# Side-chain preferences of a nanobody against a YlbF family regulator

The surface that the nanobody covers on this YlbF family regulator is almost entirely helical, with nonpolar side chains, many of them methionines, interspersed among glutamines and acidic residues. All structures and binding effects described here, however plausible, are predictions rather than measurements.

Target sequence: MNPHDKAHELIRAIRESDAFSRAKKAKQSIEQDESTKRMVQDFKRRQFQLQAKQMMGQSVTDEEMSQMQKLSDVIGLNMDARTYLQADMELQVLVMDVQKLLSDLLNEVSLLSLEEIYKEMGQSQ

Starting nanobody: QVQLVESGGALVQPGGSLRLSCAASGFTVSRYFMRWYRQAPGKEREWVAYIFNIFGFTSYEDSVKGRFTISRDDARNTVYLQMNSLKPEDTAVYYCAKHSSSGSSGSYDSWGQGTQVTVSS

Predicted starting complex, target first:
């Protein structure tokens, strides 16, 4: 059994999934409206900034949370943006589940776990 | 330190209702992607529902959609799973999970000890 062949089968399965199809369709719809596109891009940029901050061992502040909530409320008024963000999130959850399986597998043979690495990167203890 | 404690599991008859609680300490539930999983005897652990507060999104596995509702209480730092119209196939140990960040790659899960739900007549 060739792991590369199975990886290609996994990619094909993801590409054929309902989540991928909905995300792709929603992206095409959003690209037709520059204002909606910029709104979704701004939301995604802020989301990534918070994600990077958390990976470095920092918490989301109340101000950052409030800013994201306000943007989320505005996005909630736009059906195409809501549809895209929901579909994108479902796809991200699928990918995260696959990543977790791989991470768990690698930890079985690792001399330095991802948990230990994150501790060393995030803070001194 | 991060701790998650599930409670509320019980023996109920088919058609009954239960509300599970996941009390969290060491972090704020509203800032994280929170999920319920379940594991039936001899089966793999499967996701049930999640809540992503930043987006206001909840989502449910198809077999529980319309019957289960995930929610949270910020004052108590607790996530809930309201389970209605319970069926024998819902019998499992239910686990609450904290994911490392909102939709982040490289997420790291924390789990509670679980709470047993048994649906039988």
């Amino acid at each position: 059994m060739n792991p590369h062949d199975k990886a290609h089968e996994l990619i094909r399965a993801i590409r054929e999934s309902d989540a991928f199809s909905r995300a792709k369709k929603a992206k095409q719809s959003i690209e037709q409206d520059e204002s909606t596109k910029r709104m979704v891009q701004d939301f995604k940029r802020r989301q990534f900034q918070l994600q990077a901050k958390q990976m470095m061992g920092q918490s989301v502040t109340d101000e950052e949370m409030s800013q994201m909530q306000k943007l989320s409320d505005v996005i909630g008024l736009n059906m195409d943006a809501r549809t895209y963000l929901q579909a994108d999130m479902e796809l991200q959850v699928l990918v995260m589940d696959v990543q977790k399986l791989l991470s768990d597998l690698l930890n079985e043979v690792s001399l330095l776990s991802l948990e230990e690495i994150y501790k060393e990167m995030g803070q001194s203890q | 330190q991060v701790q998650l404690v599930e409670s509320g599991g019980a023996l109920v008859q088919p058609g009954g209702s239960l509300r599970l609680s996941c009390a969290a300490s060491g972090f704020t539930v509203s800032r994280y992607f929170m999920r319920w999983y379940r594991q039936a005897p001899g089966k793999e652990r499967e996701w049930v529902a999640y809540i992503f507060n930043i987006f206001g999104f909840t989502s449910y596995e198809d077999s529980v959609k319309g019957r289960f509702t995930i929610s949270r209480d910020d004052a108590r730092n607790t996530v809930y799973l309201q389970m209605n119209s319970l069926k024998p196939e819902d019998t499992a140990v239910y686990y609450c999970a904290k994911h490392s960040s909102s939709g982040s790659s490289g997420s790291y899960d924390s789990w509670g000890q679980g709470t047993q739900v048994t649906v039988s007549s």

Numbering runs sequentially along each chain and follows no antibody scheme. At the outset, the binder's CDR2 lies across target F43, L85 and M89, its CDR1 forms salt bridges with target D62 and D97, and its CDR3 reaches target M96 and E115. Each design is compared with the parent sequence, the best so far, and only improvements are carried forward.

## 1. Position 106

G to E at position 106: a far worse predicted binder. The CDR3 glycine makes no lasting contact, yet the variant cannot be placed reliably on the target. The contacts do not explain the loss.

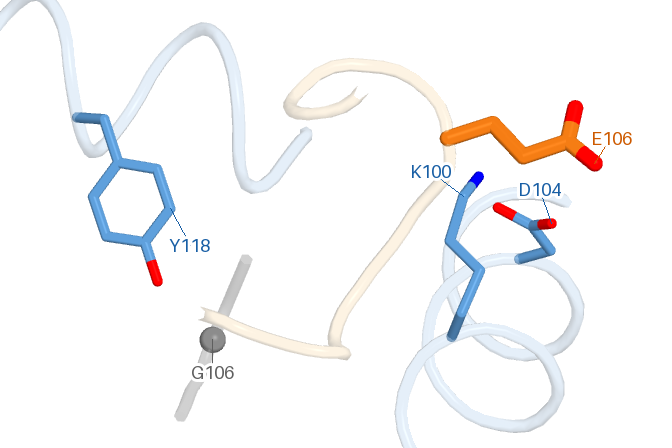
G to E at position 106, overlaid on the parent pose near target K100, D104 and Y118 (old side chain gray, new orange, target blue). Each close-up shows one of several predicted models, with close polar atoms joined by dashes; the text counts only contacts that most of the models share.

## 2. Position 33

The predicted affinity of the variant with F to Y at position 33 falls behind that of the parent sequence. Binder F33 rests against target V93, whereas the tyrosine variant has no dependable pose. An added hydroxyl may suit this nonpolar spot poorly.

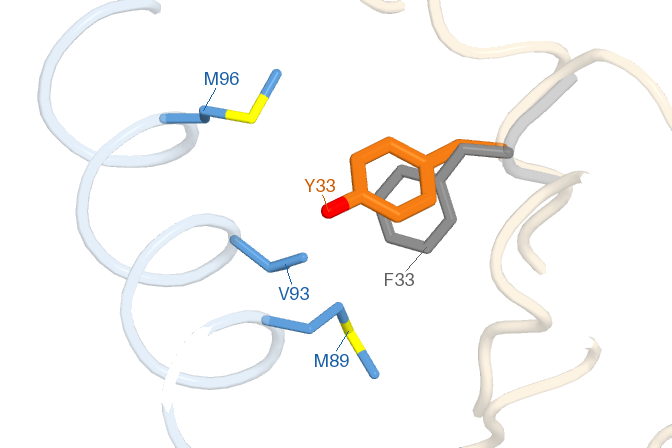
F to Y at position 33, with target M89, V93 and M96.

## 3. Position 104

If S to F at position 104 is applied, binding is predicted to go up. The CDR3 serine only grazes target Q51 and M96, while phenylalanine settles against target M55, plausibly burying more nonpolar surface. Binder I54 also packs against target S72. This design becomes the parent sequence.

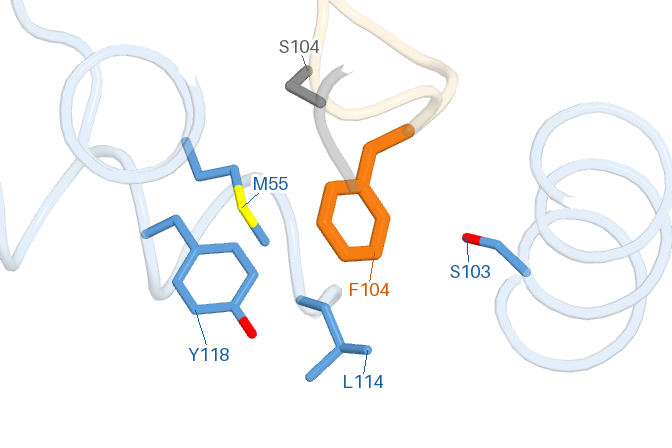
S to F at position 104, with the old binder overlaid on the new pose, near target M55, L114 and Y118.

## 4. Positions 103 and 106

With G to Y at position 103 and G to Q at position 106, computed binding is about equal to the parent's. The glycines contribute little contact, whereas the tyrosine meets target Q47, Q51 and Q92, and the glutamine hydrogen-bonds to target S103. Extra contacts alone do not ensure a gain.

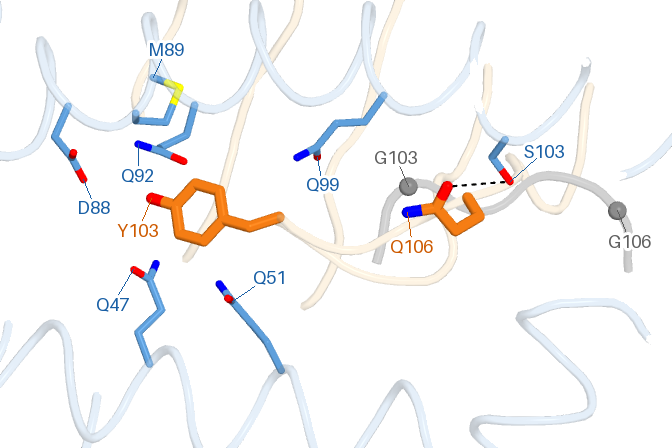
G to Y at position 103 and G to Q at 106, old binder overlaid, with target Q47, Q51, Q92 and S103.

## 5. Position 35

R to S at position 35: a much worse binder in the model, with no reliable pose. Serine is too short and lacks the charge to reproduce the arginine's salt bridge with target D97, which suggests that this pairing anchors CDR1.

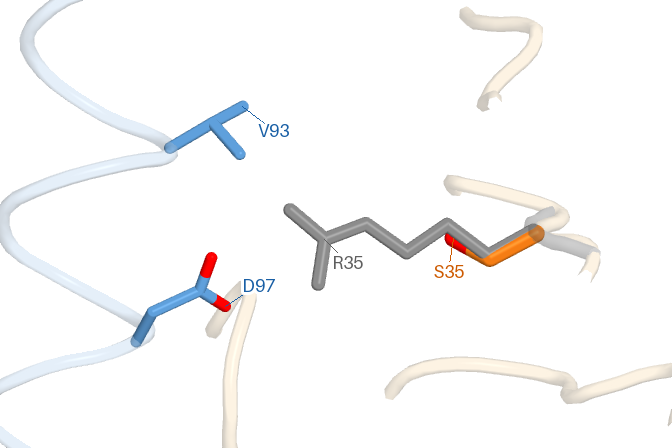
R to S at position 35, overlaid on the parent pose near target V93 and D97.

## 6. Positions 33 and 101

The variant with F to K at position 33 and S to H at position 101 comes out far behind in predicted affinity, and its placement is uncertain. In the parent, binder F33 covers target V93 and M96, while binder S101 merely brushes target Q54. A charge on that nonpolar patch is a likely cause, although neither replacement is tested alone.

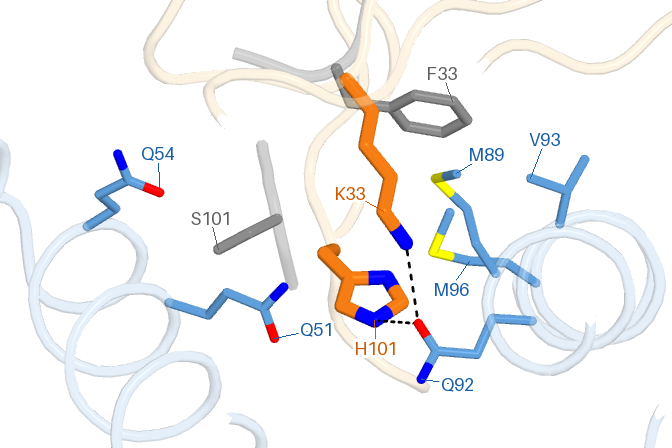
F to K at position 33 and S to H at 101, with target Q54, V93 and M96.

## 7. Positions 54, 57 and 101

Given I to M at position 54, F to W at position 57 and S to T at position 101, binding is expected to drop. The methionine trades target S72 for M65, the tryptophan loses target R82, and the threonine remains peripheral. Binder T58 also loses its backbone hydrogen bond to target Q86, perhaps because CDR2 shifts.

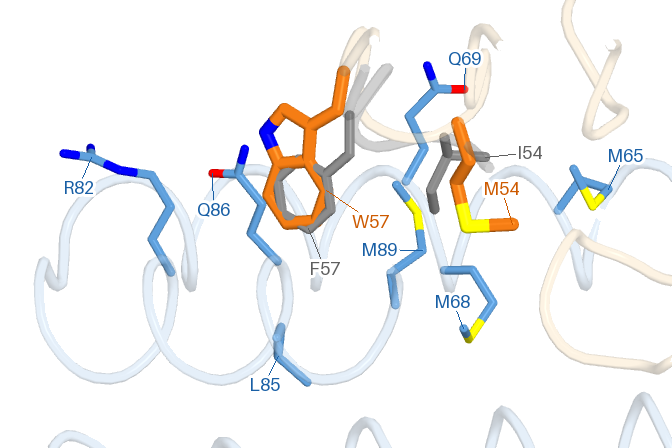
I to M at position 54 and F to W at 57, with target M65, M68, R82 and Q86.

## 8. Positions 35, 52 and 55

With R to Y at position 35 and F to Y at positions 52 and 55, predicted binding is far weaker, and no pose is convincing. The charge that pairs with target D97 disappears, and hydroxyls are added to rings that lay against target F43, I75, L85 and M89. Either change could be responsible.

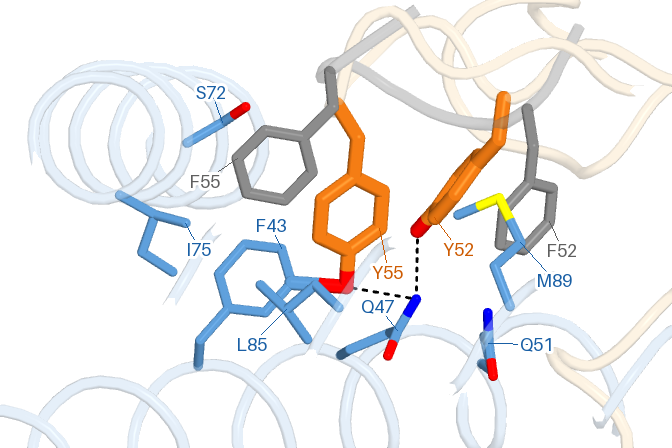
F to Y at positions 52 and 55, with target F43, I75, L85 and M89.

## 9. Positions 29 and 102

V to F at position 29 and S to N at position 102: a better predicted binder, and the new parent sequence. Neither new residue touches the target steadily, and the serine's contact with target M55 is lost. The benefit may be indirect, since CDR2 repacks: binder F52 gains target V93, binder F55 takes over target M89 from binder Y50, and binder I54 leaves target S72.

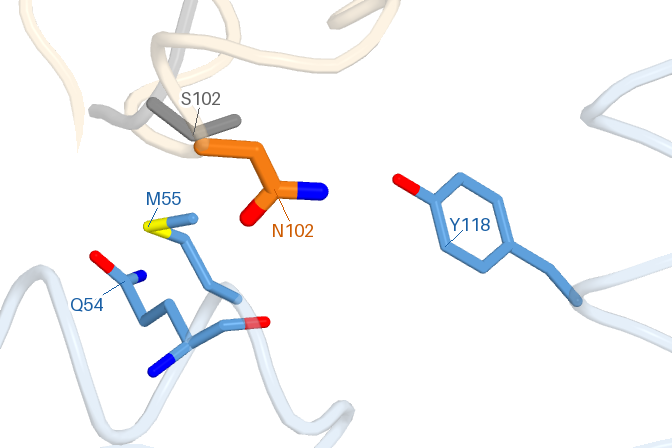
S to N at position 102, with target Q54, M55 and Y118.

## 10. Positions 31, 50 and 108

The modelled affinity of the variant with R to A at position 31, Y to T at position 50 and Y to P at position 108 comes out even. The salt bridge to target D62 and the packing of binder Y50 against target V93 both vanish. New backbone hydrogen bonds from binder A31 and S101 to target Q54 may compensate.

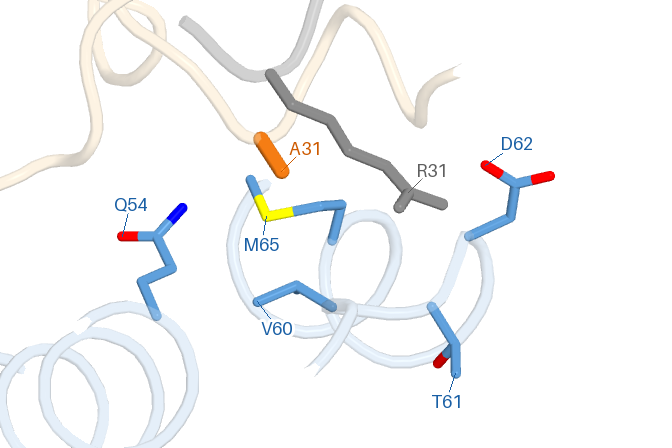
R to A at position 31, with target Q54, V60, D62 and M65.

## 11. Positions 52, 106 and 107

If F to W at position 52, G to N at position 106 and S to Y at position 107 are applied, predicted binding goes down. The tyrosine reaches target M96 and K100, and the asparagine stays free. The tryptophan exchanges target V93 for L85, while binder F55 loses target M89 and binder D62 approaches the like-charged target D18. The larger ring may disturb the fit of CDR2.

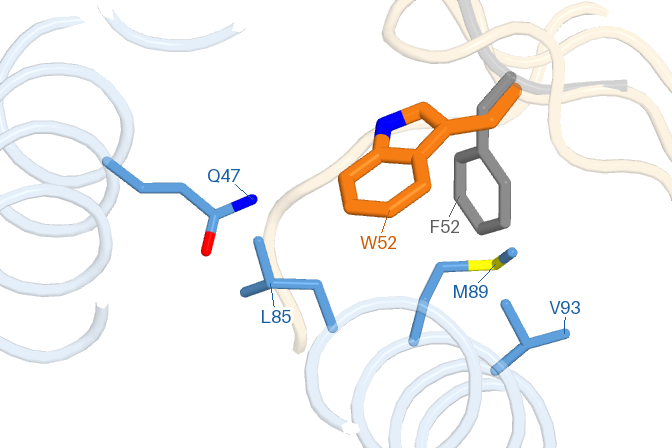
F to W at position 52, with target L85, M89 and V93.

## 12. Positions 57 and 100

With F to I at position 57 and S to G at position 100, computed binding is weaker. Isoleucine gains target E90 but gives up target R82 and L85, and the bond from binder T58 to target Q86 again breaks. Since the serine hardly contacts the target, the missing ring is the likelier cause, although glycine could also loosen CDR3.

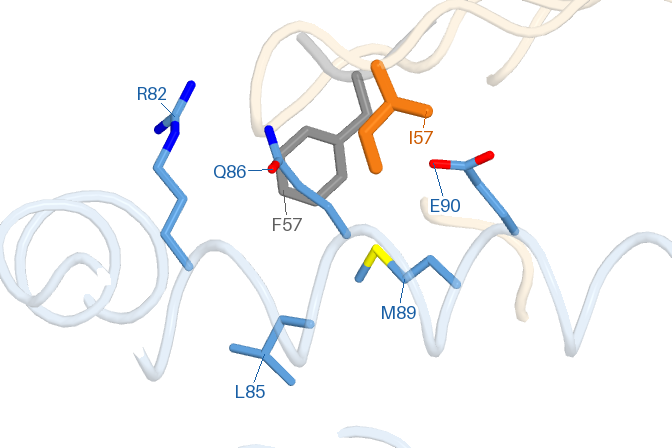
F to I at position 57, with target R82, L85, Q86 and E90.

## 13. Positions 101, 106 and 107

S to F at position 101, G to E at position 106 and S to E at position 107: a better binder by prediction, and all are carried forward. Position 101 swaps a hydrogen bond to target Q54 for packing against target Q47, Q51, Q92 and V93, plus a backbone hydrogen bond to Q51. Binder E107 stays free, while binder E106 leans on target M96 despite the nearby charge of target D97. That glutamate was harmful in design 1, so its effect appears to depend on the surrounding sequence.

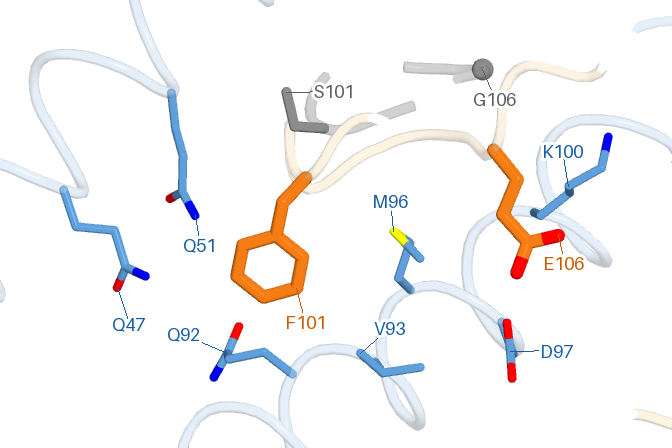
S to F at position 101 and G to E at 106, with target Q51, V93, M96 and D97.

## 14. Positions 52, 55 and 105

The variant with F to Y at position 52, F to H at position 55 and S to R at position 105 trails far behind in predicted affinity. The tyrosine hydrogen-bonds to the target backbone and the histidine to target R82, but position 55 abandons target F43, I75, L85 and M89. The serine's hydrogen bond to target E115 also goes, and binder F101 loosens. The new polar bonds seem unable to repay these losses.

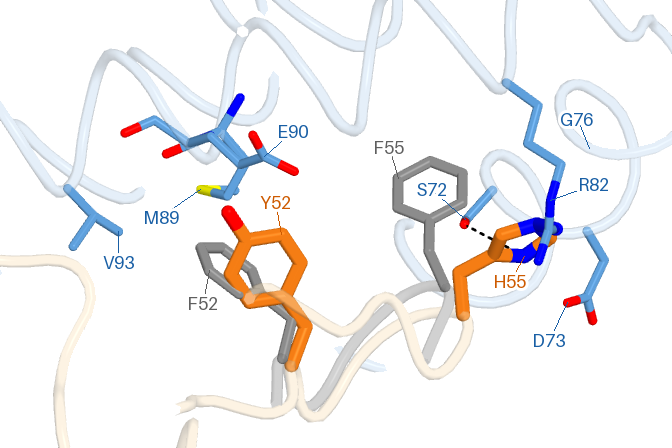
F to Y at position 52 and F to H at 55, with target S72, R82, M89 and E90.

## 15. Positions 104 and 106

Given F to D at position 104 and E to G at position 106, binding is expected to stay flat. Packing against target M55, Y118 and M96 is lost, but so is the negative charge beside target D97. These effects may cancel, or binder F104 may matter less once F101 is present.

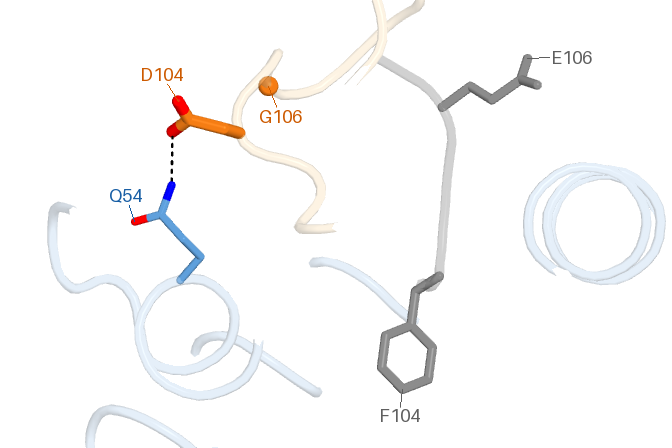
F to D at position 104 and E to G at 106, old binder overlaid, with target Q54.

## 16. Positions 31 and 108

With R to K at position 31 and Y to D at position 108, modelled binding is stronger, giving a new parent sequence. Lysine keeps the arginine's contacts with target V60, D62 and M65 and adds packing against D62. The aspartate relinquishes the tyrosine's contact with target K100, and binder E106 no longer sits close to target D97. Closer packing and reduced repulsion may both contribute.

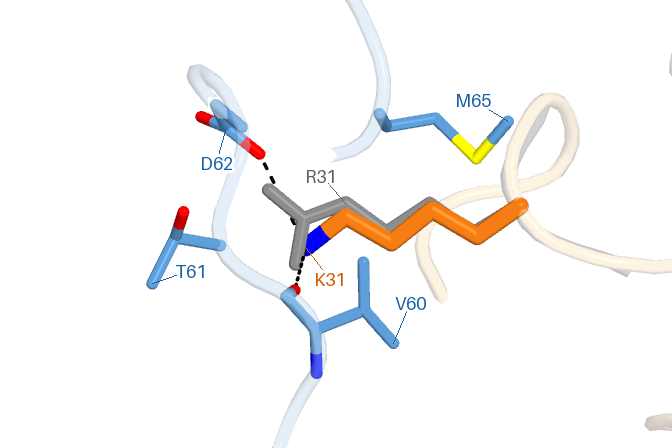
R to K at position 31, with target V60, D62 and M65.

## 17. Positions 50, 54 and 57

Y to N at position 50, I to Y at position 54 and F to Q at position 57: a far worse predicted binder. The new tyrosine adds target M68, but the asparagine scarcely reaches target V93. The glutamine hydrogen-bonds to target E90 while releasing target R82, L85 and M89, and binder T58 loses its bond to target Q86. Reduced nonpolar coverage probably dominates.

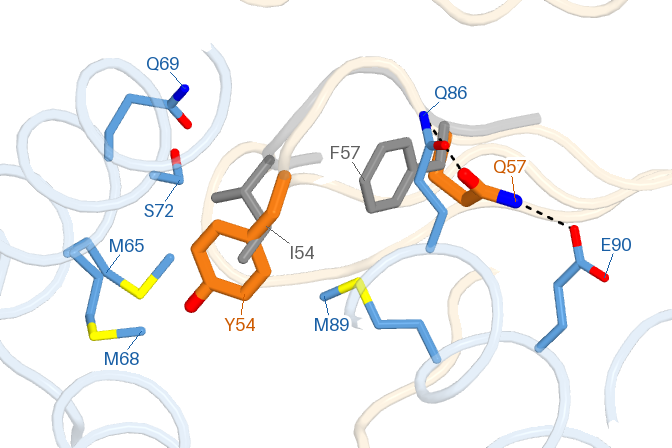
I to Y at position 54 and F to Q at 57, with target M68, Q86, M89 and E90.

## What the target asks of a binder

Design 16 is the best overall, with a confidently modelled interface and far stronger predicted binding than the starting nanobody.

Final sequence: QVQLVESGGALVQPGGSLRLSCAASGFTFSKYFMRWYRQAPGKEREWVAYIFNIFGFTSYEDSVKGRFTISRDDARNTVYLQMNSLKPEDTAVYYCAKHSFNGFSEEDDSWGQGTQVTVSS

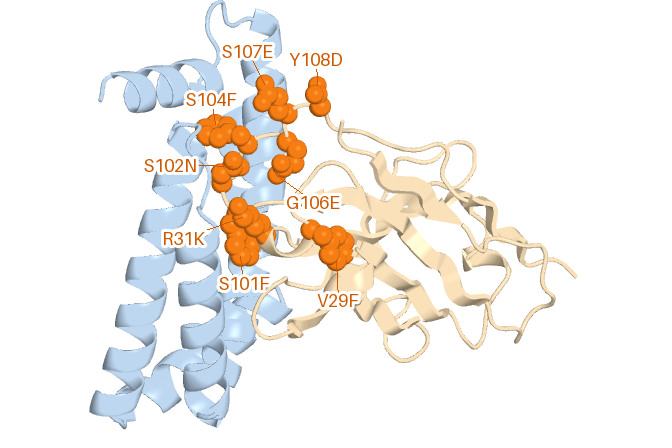
The final complex, with the target pale blue, the binder pale orange and side chains that differ from the start as orange spheres.

The predictions favor a nonpolar core in which binder F33, F52, I54, F55 and F57 cover target F43, L85, M89, V93 and M96. Beside it, they favor binder R35 paired with target D97, and an intact backbone hydrogen bond from binder T58 to target Q86. Lysine suits position 31 opposite target D62, although that salt bridge appears dispensable. In CDR3, phenylalanine helps at position 104, against target M55, and features in an improved combination at position 101, against target Q51 and V93.

The predictions disfavor removing binder R35, and designs that make the core phenylalanines more polar, larger or smaller consistently fare worse, though most carry other replacements too. New hydrogen bonds appear to be a poor substitute for this packing, and an acidic residue near target D97 needs to be judged together with its loop.